Side-chain edits in an antibody Fv against a bacterial UPF0125 protein

The target, the UPF0125 protein SAMN05660284_01215: MTEQAIHVEVAYAKQDQQKTIAVKLPAGSTVEEAIRKSGILAEFPEIDLAVNKIGIYSKACKLDTALRDKDRVEIYRPLIADPKEVRKQRAAEGKPMKKGSGMQEA

The starting Fv: VH: EVQLVQSGAEVKKPGASVKVSCKASGYSFTDYTIHWVRQAPGQGLEWIGGILLFIDMPIYRRKFQGRVTMTADTSTSTVYMELSSLRSEDTAVYYCARGSNYGFDYWGQGTLVTVSS VL: DVQVTQSPSSLSASVGDRVTITCRSSQSIQSDDILKVPSWYLHKPGKAPQLLIYETSKLESGVPDRFSGSGSGTDFTLTISSLQPEDFATYYCMQQFGLLMTFGQGTKVEIK

Numbering is sequential along each chain. Binder residues carry the prefix VH or VL, and unprefixed residues belong to the target.

The site spans several target strands and their adjoining loops. CDR-H2 gathers hydrophobic side chains around S58 and Y76, CDR-L3 hydrogen-bonds through its backbone to Q18 and R72, CDR-L1 meets E9 and T20, and CDR-H3 rests on Y57. All structures and binding outcomes here are computer predictions, not measurements. Each mutant is made from the best design so far, called the parent, and compared with it.

Mutant 1. VH P58->D replaces a proline with no steady target contact, and VL G98->Y a glycine whose backbone bonds to R72. In the prediction, the pair seems to hurt binding. No reliable bound arrangement emerges. A ring may crowd the glycine's position, or CDR-H2 may miss the proline's rigidity.

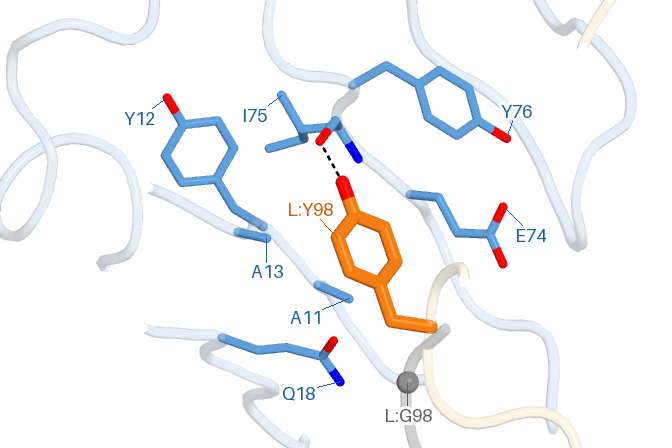
VL G98->Y near A11, A13, Q18 and E74, with the old residue gray, the new one orange and target residues blue. The close-ups each come from a single predicted structure, whose polar contacts are dashed; the text counts only contacts that most of the models share.

Mutant 2. VH I59->R alters a residue without steady contact, while VL L99->D alters one that lies against A13, E74 and Y76 and bonds through its backbone to Q18. If both are applied, binding is expected to fall sharply. The complex cannot be modelled with confidence. A carboxylate beside E74, in place of nonpolar packing, is a plausible cause.

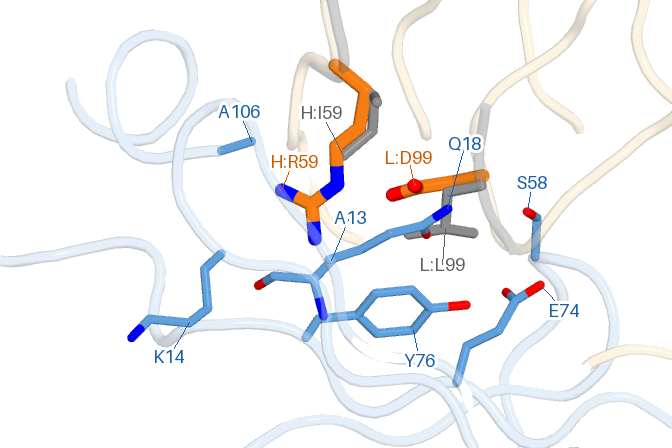
VL L99->D and VH I59->R, laid onto the parent's pose near A13, Q18, E74 and Y76.

Mutant 3. VH N101->R and VL S31->D replace two residues that have no steady hold on the target. With these edits, predicted binding comes out far stronger, and the mutant becomes the parent. VH R101 lies against Y57 and forms a salt bridge with D71, while VL D31 stays free. The Fv shifts, bringing VL L35 onto H7 and V8 and taking VL L99 off Y76. The arginine's reach to an acidic partner probably matters most, although neither edit is tested alone.

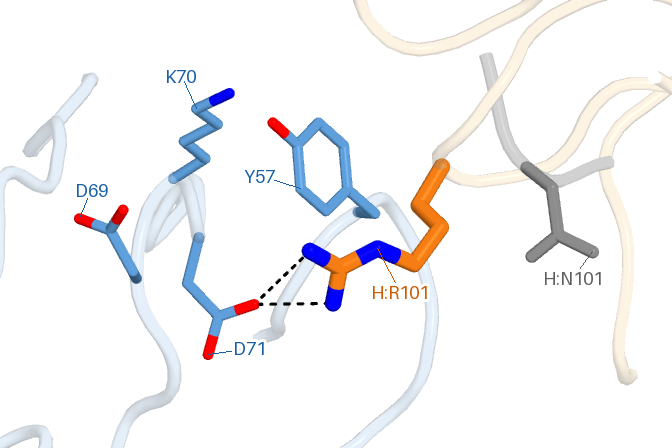
VH N101->R with Y57, D69, K70 and D71.

Mutant 4. Two edits are made: VH Y102->K, at a tyrosine now without steady contact, and VL I34->V, at an isoleucine that grazes E9 and T20. The computed outcome is an improvement, and both are kept. Each new residue engages the target as little as the old one, so the contacts do not explain the gain.

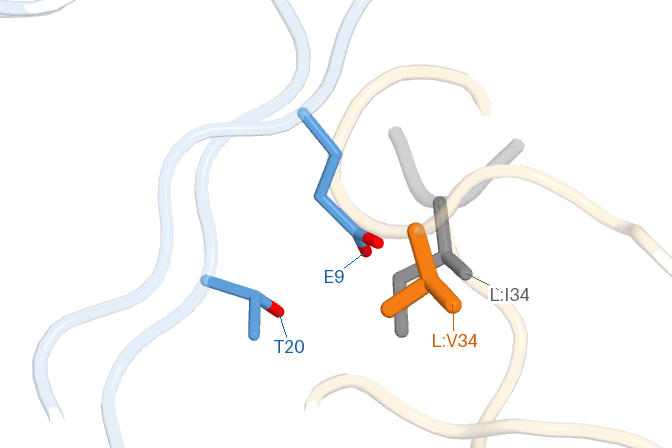
VL I34->V beside E9 and T20.

Mutant 5. VH I55->P removes a side chain resting on K53 and Y76. VL L35->D replaces a leucine that contacts H7, V8, E9 and K70, with a backbone bond to E9. Together they seem to hurt predicted binding badly, and the Fv finds no dependable placement. Proline may distort CDR-H2, and aspartate likely trades packing for repulsion from E9.

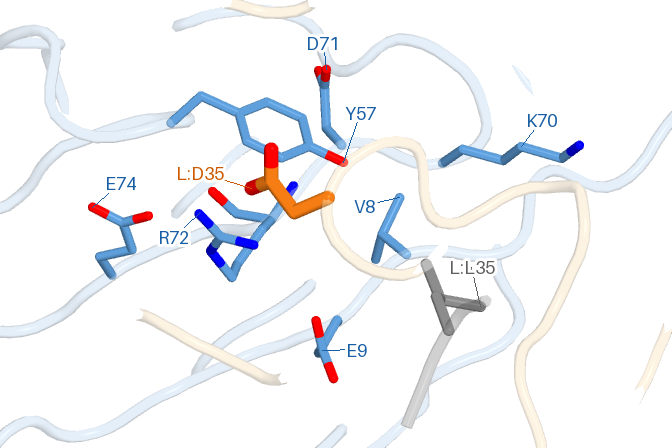
VL L35->D, laid onto the parent's pose near V8, E9 and K70.

Mutant 6. VL F97->M and VL L99->D alter two residues whose backbones bond to Q18; the leucine also touches A13 and E74. If these are applied, binding is predicted to drop steeply. The bound geometry is uncertain. A second large loss involving VL D99 casts suspicion on an acid beside E74, though it again has a companion edit.

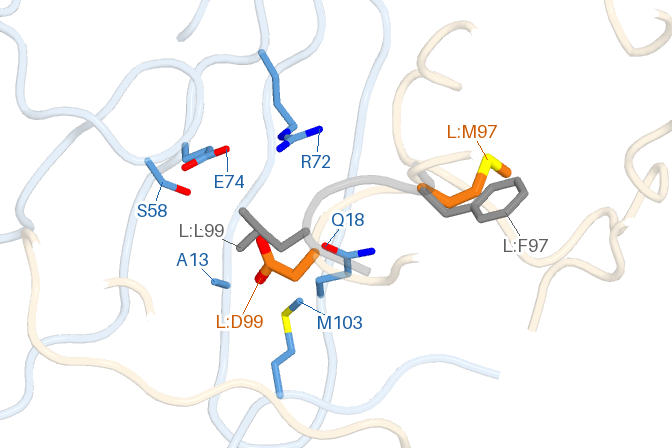
VL L99->D and VL F97->M, laid onto the parent's pose near A13, Q18 and E74.

Mutant 7. VL Q96->S and VL G98->D change two hydrogen-bond partners of R72, the glycine bonding through its backbone. With both, modelled binding comes out far weaker than the parent's, and no convincing complex forms. An acid near arginine looks attractive, but it may disturb the loop's backbone, and serine may be too short to keep the glutamine's bond.

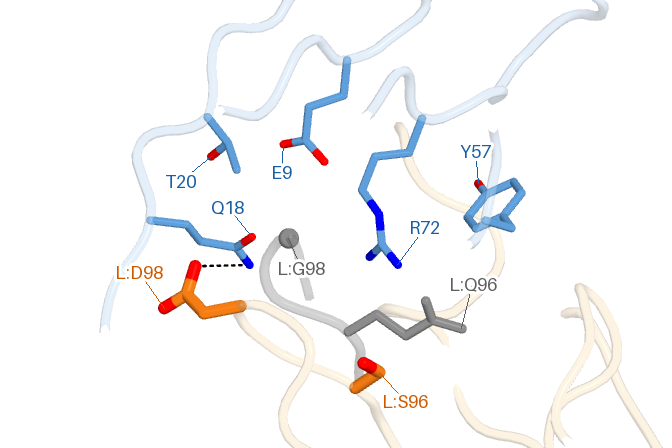
VL G98->D and VL Q96->S with E9, Q18 and R72.

Mutant 8. A single edit is made, VL G98->F, at the glycine bonded to R72. The predicted outcome is a decline. The backbone bond survives and the phenylalanine touches A11, Y12, A13, Q18, R72 and E74. However, the Fv shifts, VL Q96 loses its bond to R72, and VL L99 leaves E74. The added bulk apparently displaces interactions worth more than its own.

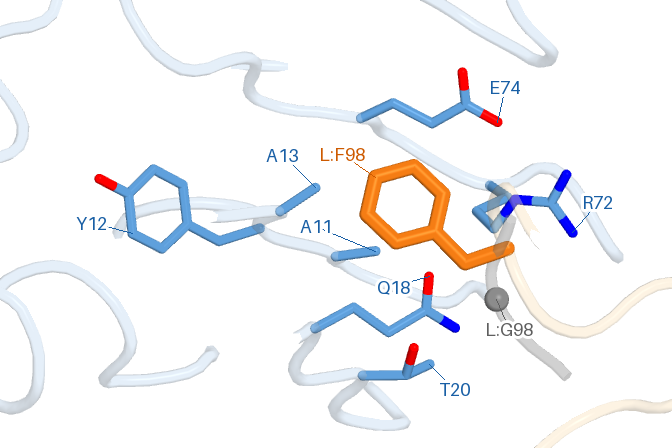
VL G98->F among A11, Y12, A13, Q18, R72 and E74.

Mutant 9. VL V37->P replaces a CDR-L1 valine that only brushes Y57. The edit seems to hurt computed binding severely. In a shifted complex, the proline meets K70 and VL K36 meets Y57, but VL L35 leaves H7 and V8, and VH R101 loses its bond to the D69 backbone. Proline probably reshapes the loop, with effects well beyond its own position.

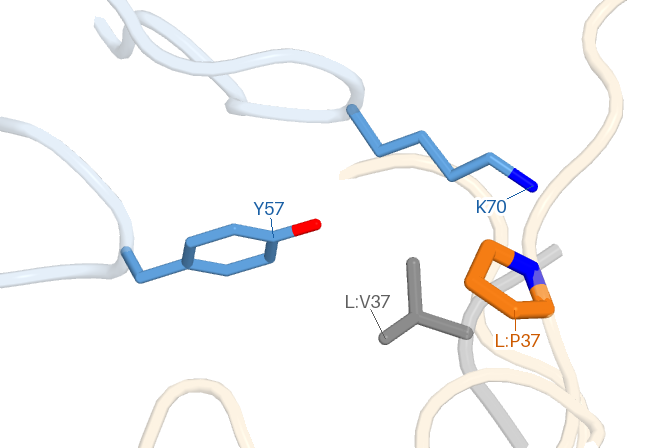
VL V37->P beside Y57 and K70.

Mutant 10. VH R101->A removes an arginine that, despite the like charge of nearby R68, lies on Y57, bonds to the D69 backbone and pairs with D71. VL V37->D replaces the valine skimming Y57. If both are applied, expected binding goes far down. No trustworthy arrangement is found. Losing the arginine's interactions is a likely cause, though the aspartate may contribute.

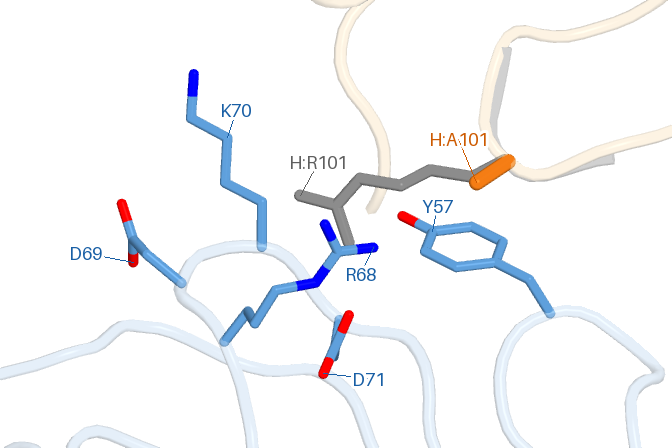
VH R101->A, laid onto the parent's pose near Y57, R68, D69 and D71.

Mutant 11. VL D33->S replaces an aspartate in light contact with A22. With serine, predicted binding comes out about equal, and the parent is retained. The contact remains marginal, suggesting that the charge matters little here.

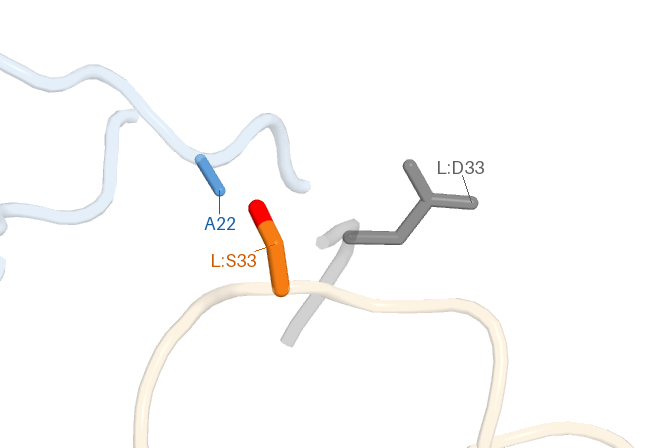
VL D33->S beside A22, with the parent laid onto the mutant's pose.

Mutant 12. The edits are VH M57->F, at a methionine lying on Y76 and R77, and VL F97->T, at a residue whose backbone bonds to Q18. The modelled outcome is a decline. The new phenylalanine touches A13, Y76 and L79, and the threonine keeps the Q18 bond. The contacts offer no clear cause, although a rigid ring may fit less well than flexible methionine.

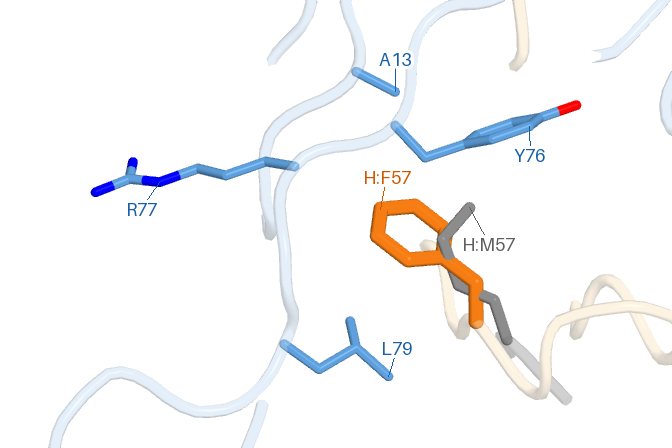
VH M57->F with A13, Y76, R77 and L79.

Mutant 13. VL L35->K changes the leucine set against H7, V8, E9 and K70, and VL G98->F the glycine bonded to R72. The pair seems to hurt predicted binding greatly. The ring makes the same contacts as in mutant 8, while the lysine merely grazes E9. Since the ring alone costs less, the lost leucine packing probably deepens the decline.

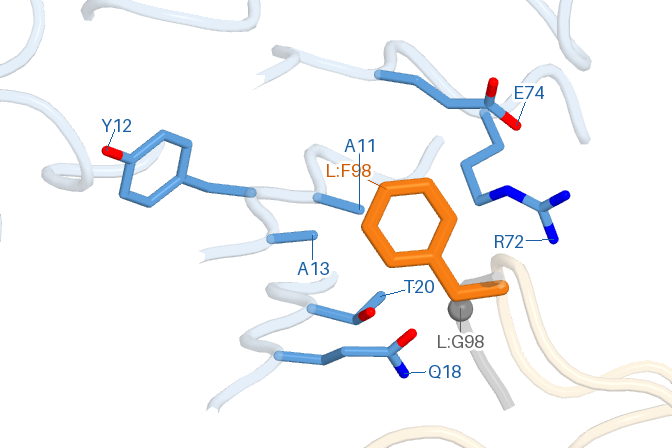
VL G98->F with A11, Y12, A13, Q18, R72 and E74.

Mutant 14. VL D33->I alters the residue at the edge of A22, and VL L100->R a leucine resting on Q18 and E105. If they are applied, computed binding falls a long way. The isoleucine settles on A22, but the arginine scarcely reaches E105. The Fv moves, drawing VH L52 off S58 and VH M57 off Y76. A nearby opposite charge apparently cannot replace the leucine's fit, though either edit could drive the shift.

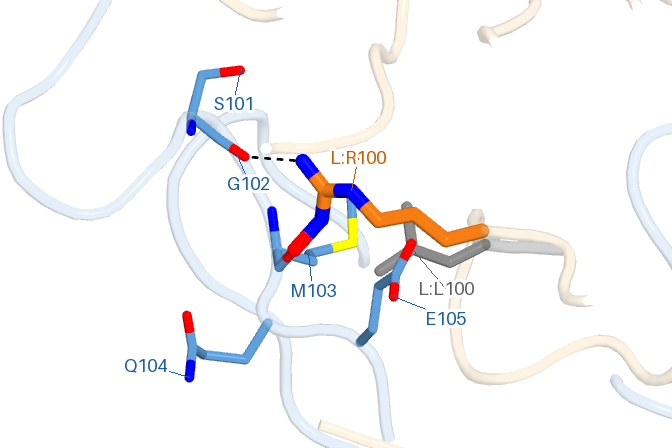
VL L100->R near M103, Q104 and E105, with the parent laid onto the mutant's pose.

Mutant 15. In CDR-H1, VH Y32->H replaces a residue without steady contact and VH T33->S one that brushes S58. With these edits, predicted binding comes out stronger, and both are carried forward. Their own contacts are unchanged, but the Fv shifts and gains backbone hydrogen bonds from VL D31 to K19 and from VL D33 to T20 and A22. The smaller side chains may help indirectly, by letting CDR-L1 settle against the target.

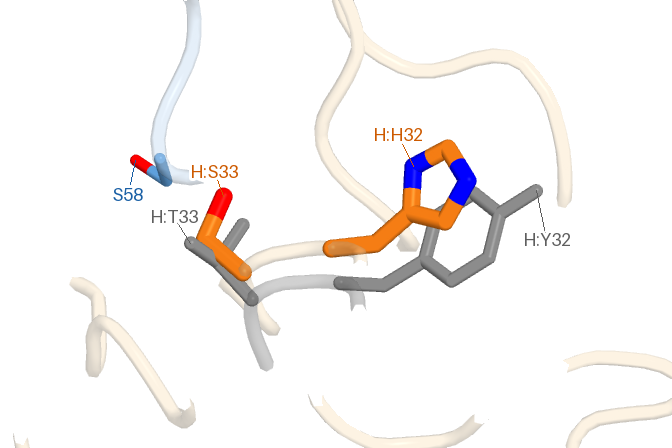
VH T33->S and VH Y32->H near S58.

Mutant 16. VH S33->D changes the serine just reaching S58, and VL L99->Y the leucine that contacts E74 and bonds to Q18. The predicted outcome is a large decline. The aspartate hydrogen-bonds to S58 and the tyrosine adds contacts with A11 and A13. Yet VH L52 leaves S58, and backbone bonds from CDR-L1 to K19 and T20 are lost. Local gains seem to come at the expense of the wider fit.

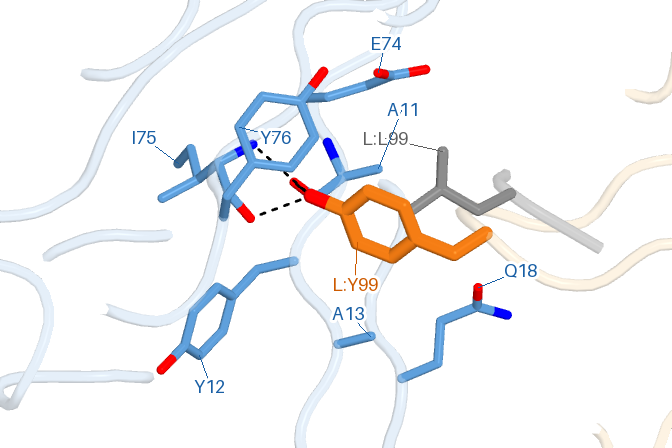
VL L99->Y among A11, A13, Q18 and E74.

Mutant 17. VH L52->V shortens a side chain lying against S58 and Y76. The edit seems to help modelled binding and is kept. Valine holds both contacts and VH F54 now reaches G55, although backbone bonds from CDR-L1 to K19 and T20 lapse here too, so their loss alone is unlikely to explain mutant 16. The compact side chain may let CDR-H2 sit closer.

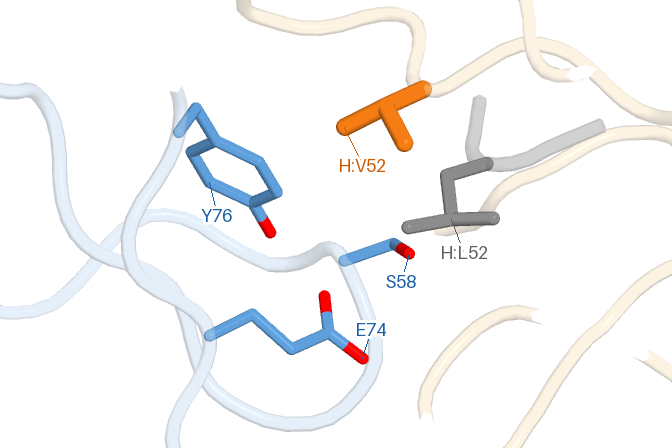
VH L52->V with S58, E74 and Y76.

Mutant 17 is the best design, with a confidently modelled interface and far stronger predicted binding than the start. It carries VH Y32->H, VH T33->S, VH L52->V, VH N101->R, VH Y102->K, VL S31->D and VL I34->V.

Its sequence: VH: EVQLVQSGAEVKKPGASVKVSCKASGYSFTDHSIHWVRQAPGQGLEWIGGIVLFIDMPIYRRKFQGRVTMTADTSTSTVYMELSSLRSEDTAVYYCARGSRKGFDYWGQGTLVTVSS VL: DVQVTQSPSSLSASVGDRVTITCRSSQSIQDDDVLKVPSWYLHKPGKAPQLLIYETSKLESGVPDRFSGSGSGTDFTLTISSLQPEDFATYYCMQQFGLLMTFGQGTKVEIK

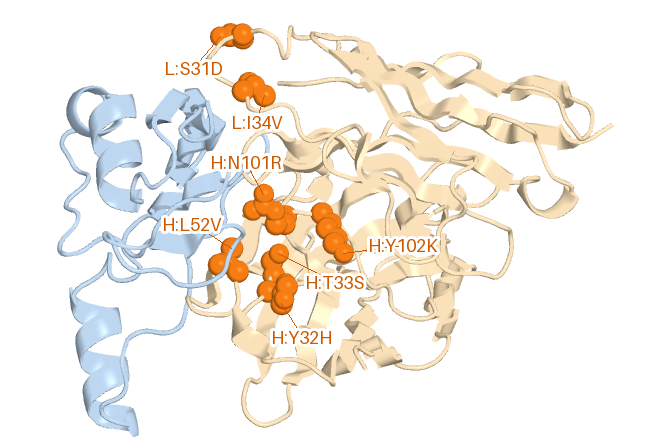
The final complex, with the target pale blue, the binder pale orange and side chains that differ from the start as orange spheres.

The predictions favor a binder that covers Y76 and its surroundings with hydrophobic side chains: a compact VH V52, together with VH F54, VH I55 and VH M57. They favor a long cation, VH R101, to lie on Y57 and reach D69 and D71. Leucines suit VL 35, VL 99 and VL 100, even though each lies beside a target glutamate. VL Q96 and the CDR-L3 backbone supply hydrogen bonds to R72 and Q18, with glycine preferred at VL 98. Backbone bonds from VL D33 to T20 and A22, and from VH Y60 to M103 and E105, extend the interface.

The predictions disfavor charges in place of those leucines, bulk at VL 98 and proline at VL 37, although the evidence on the leucines comes from paired edits. At this site, a modest trim that preserves the existing contacts tends to fare better than a large ring that adds new ones.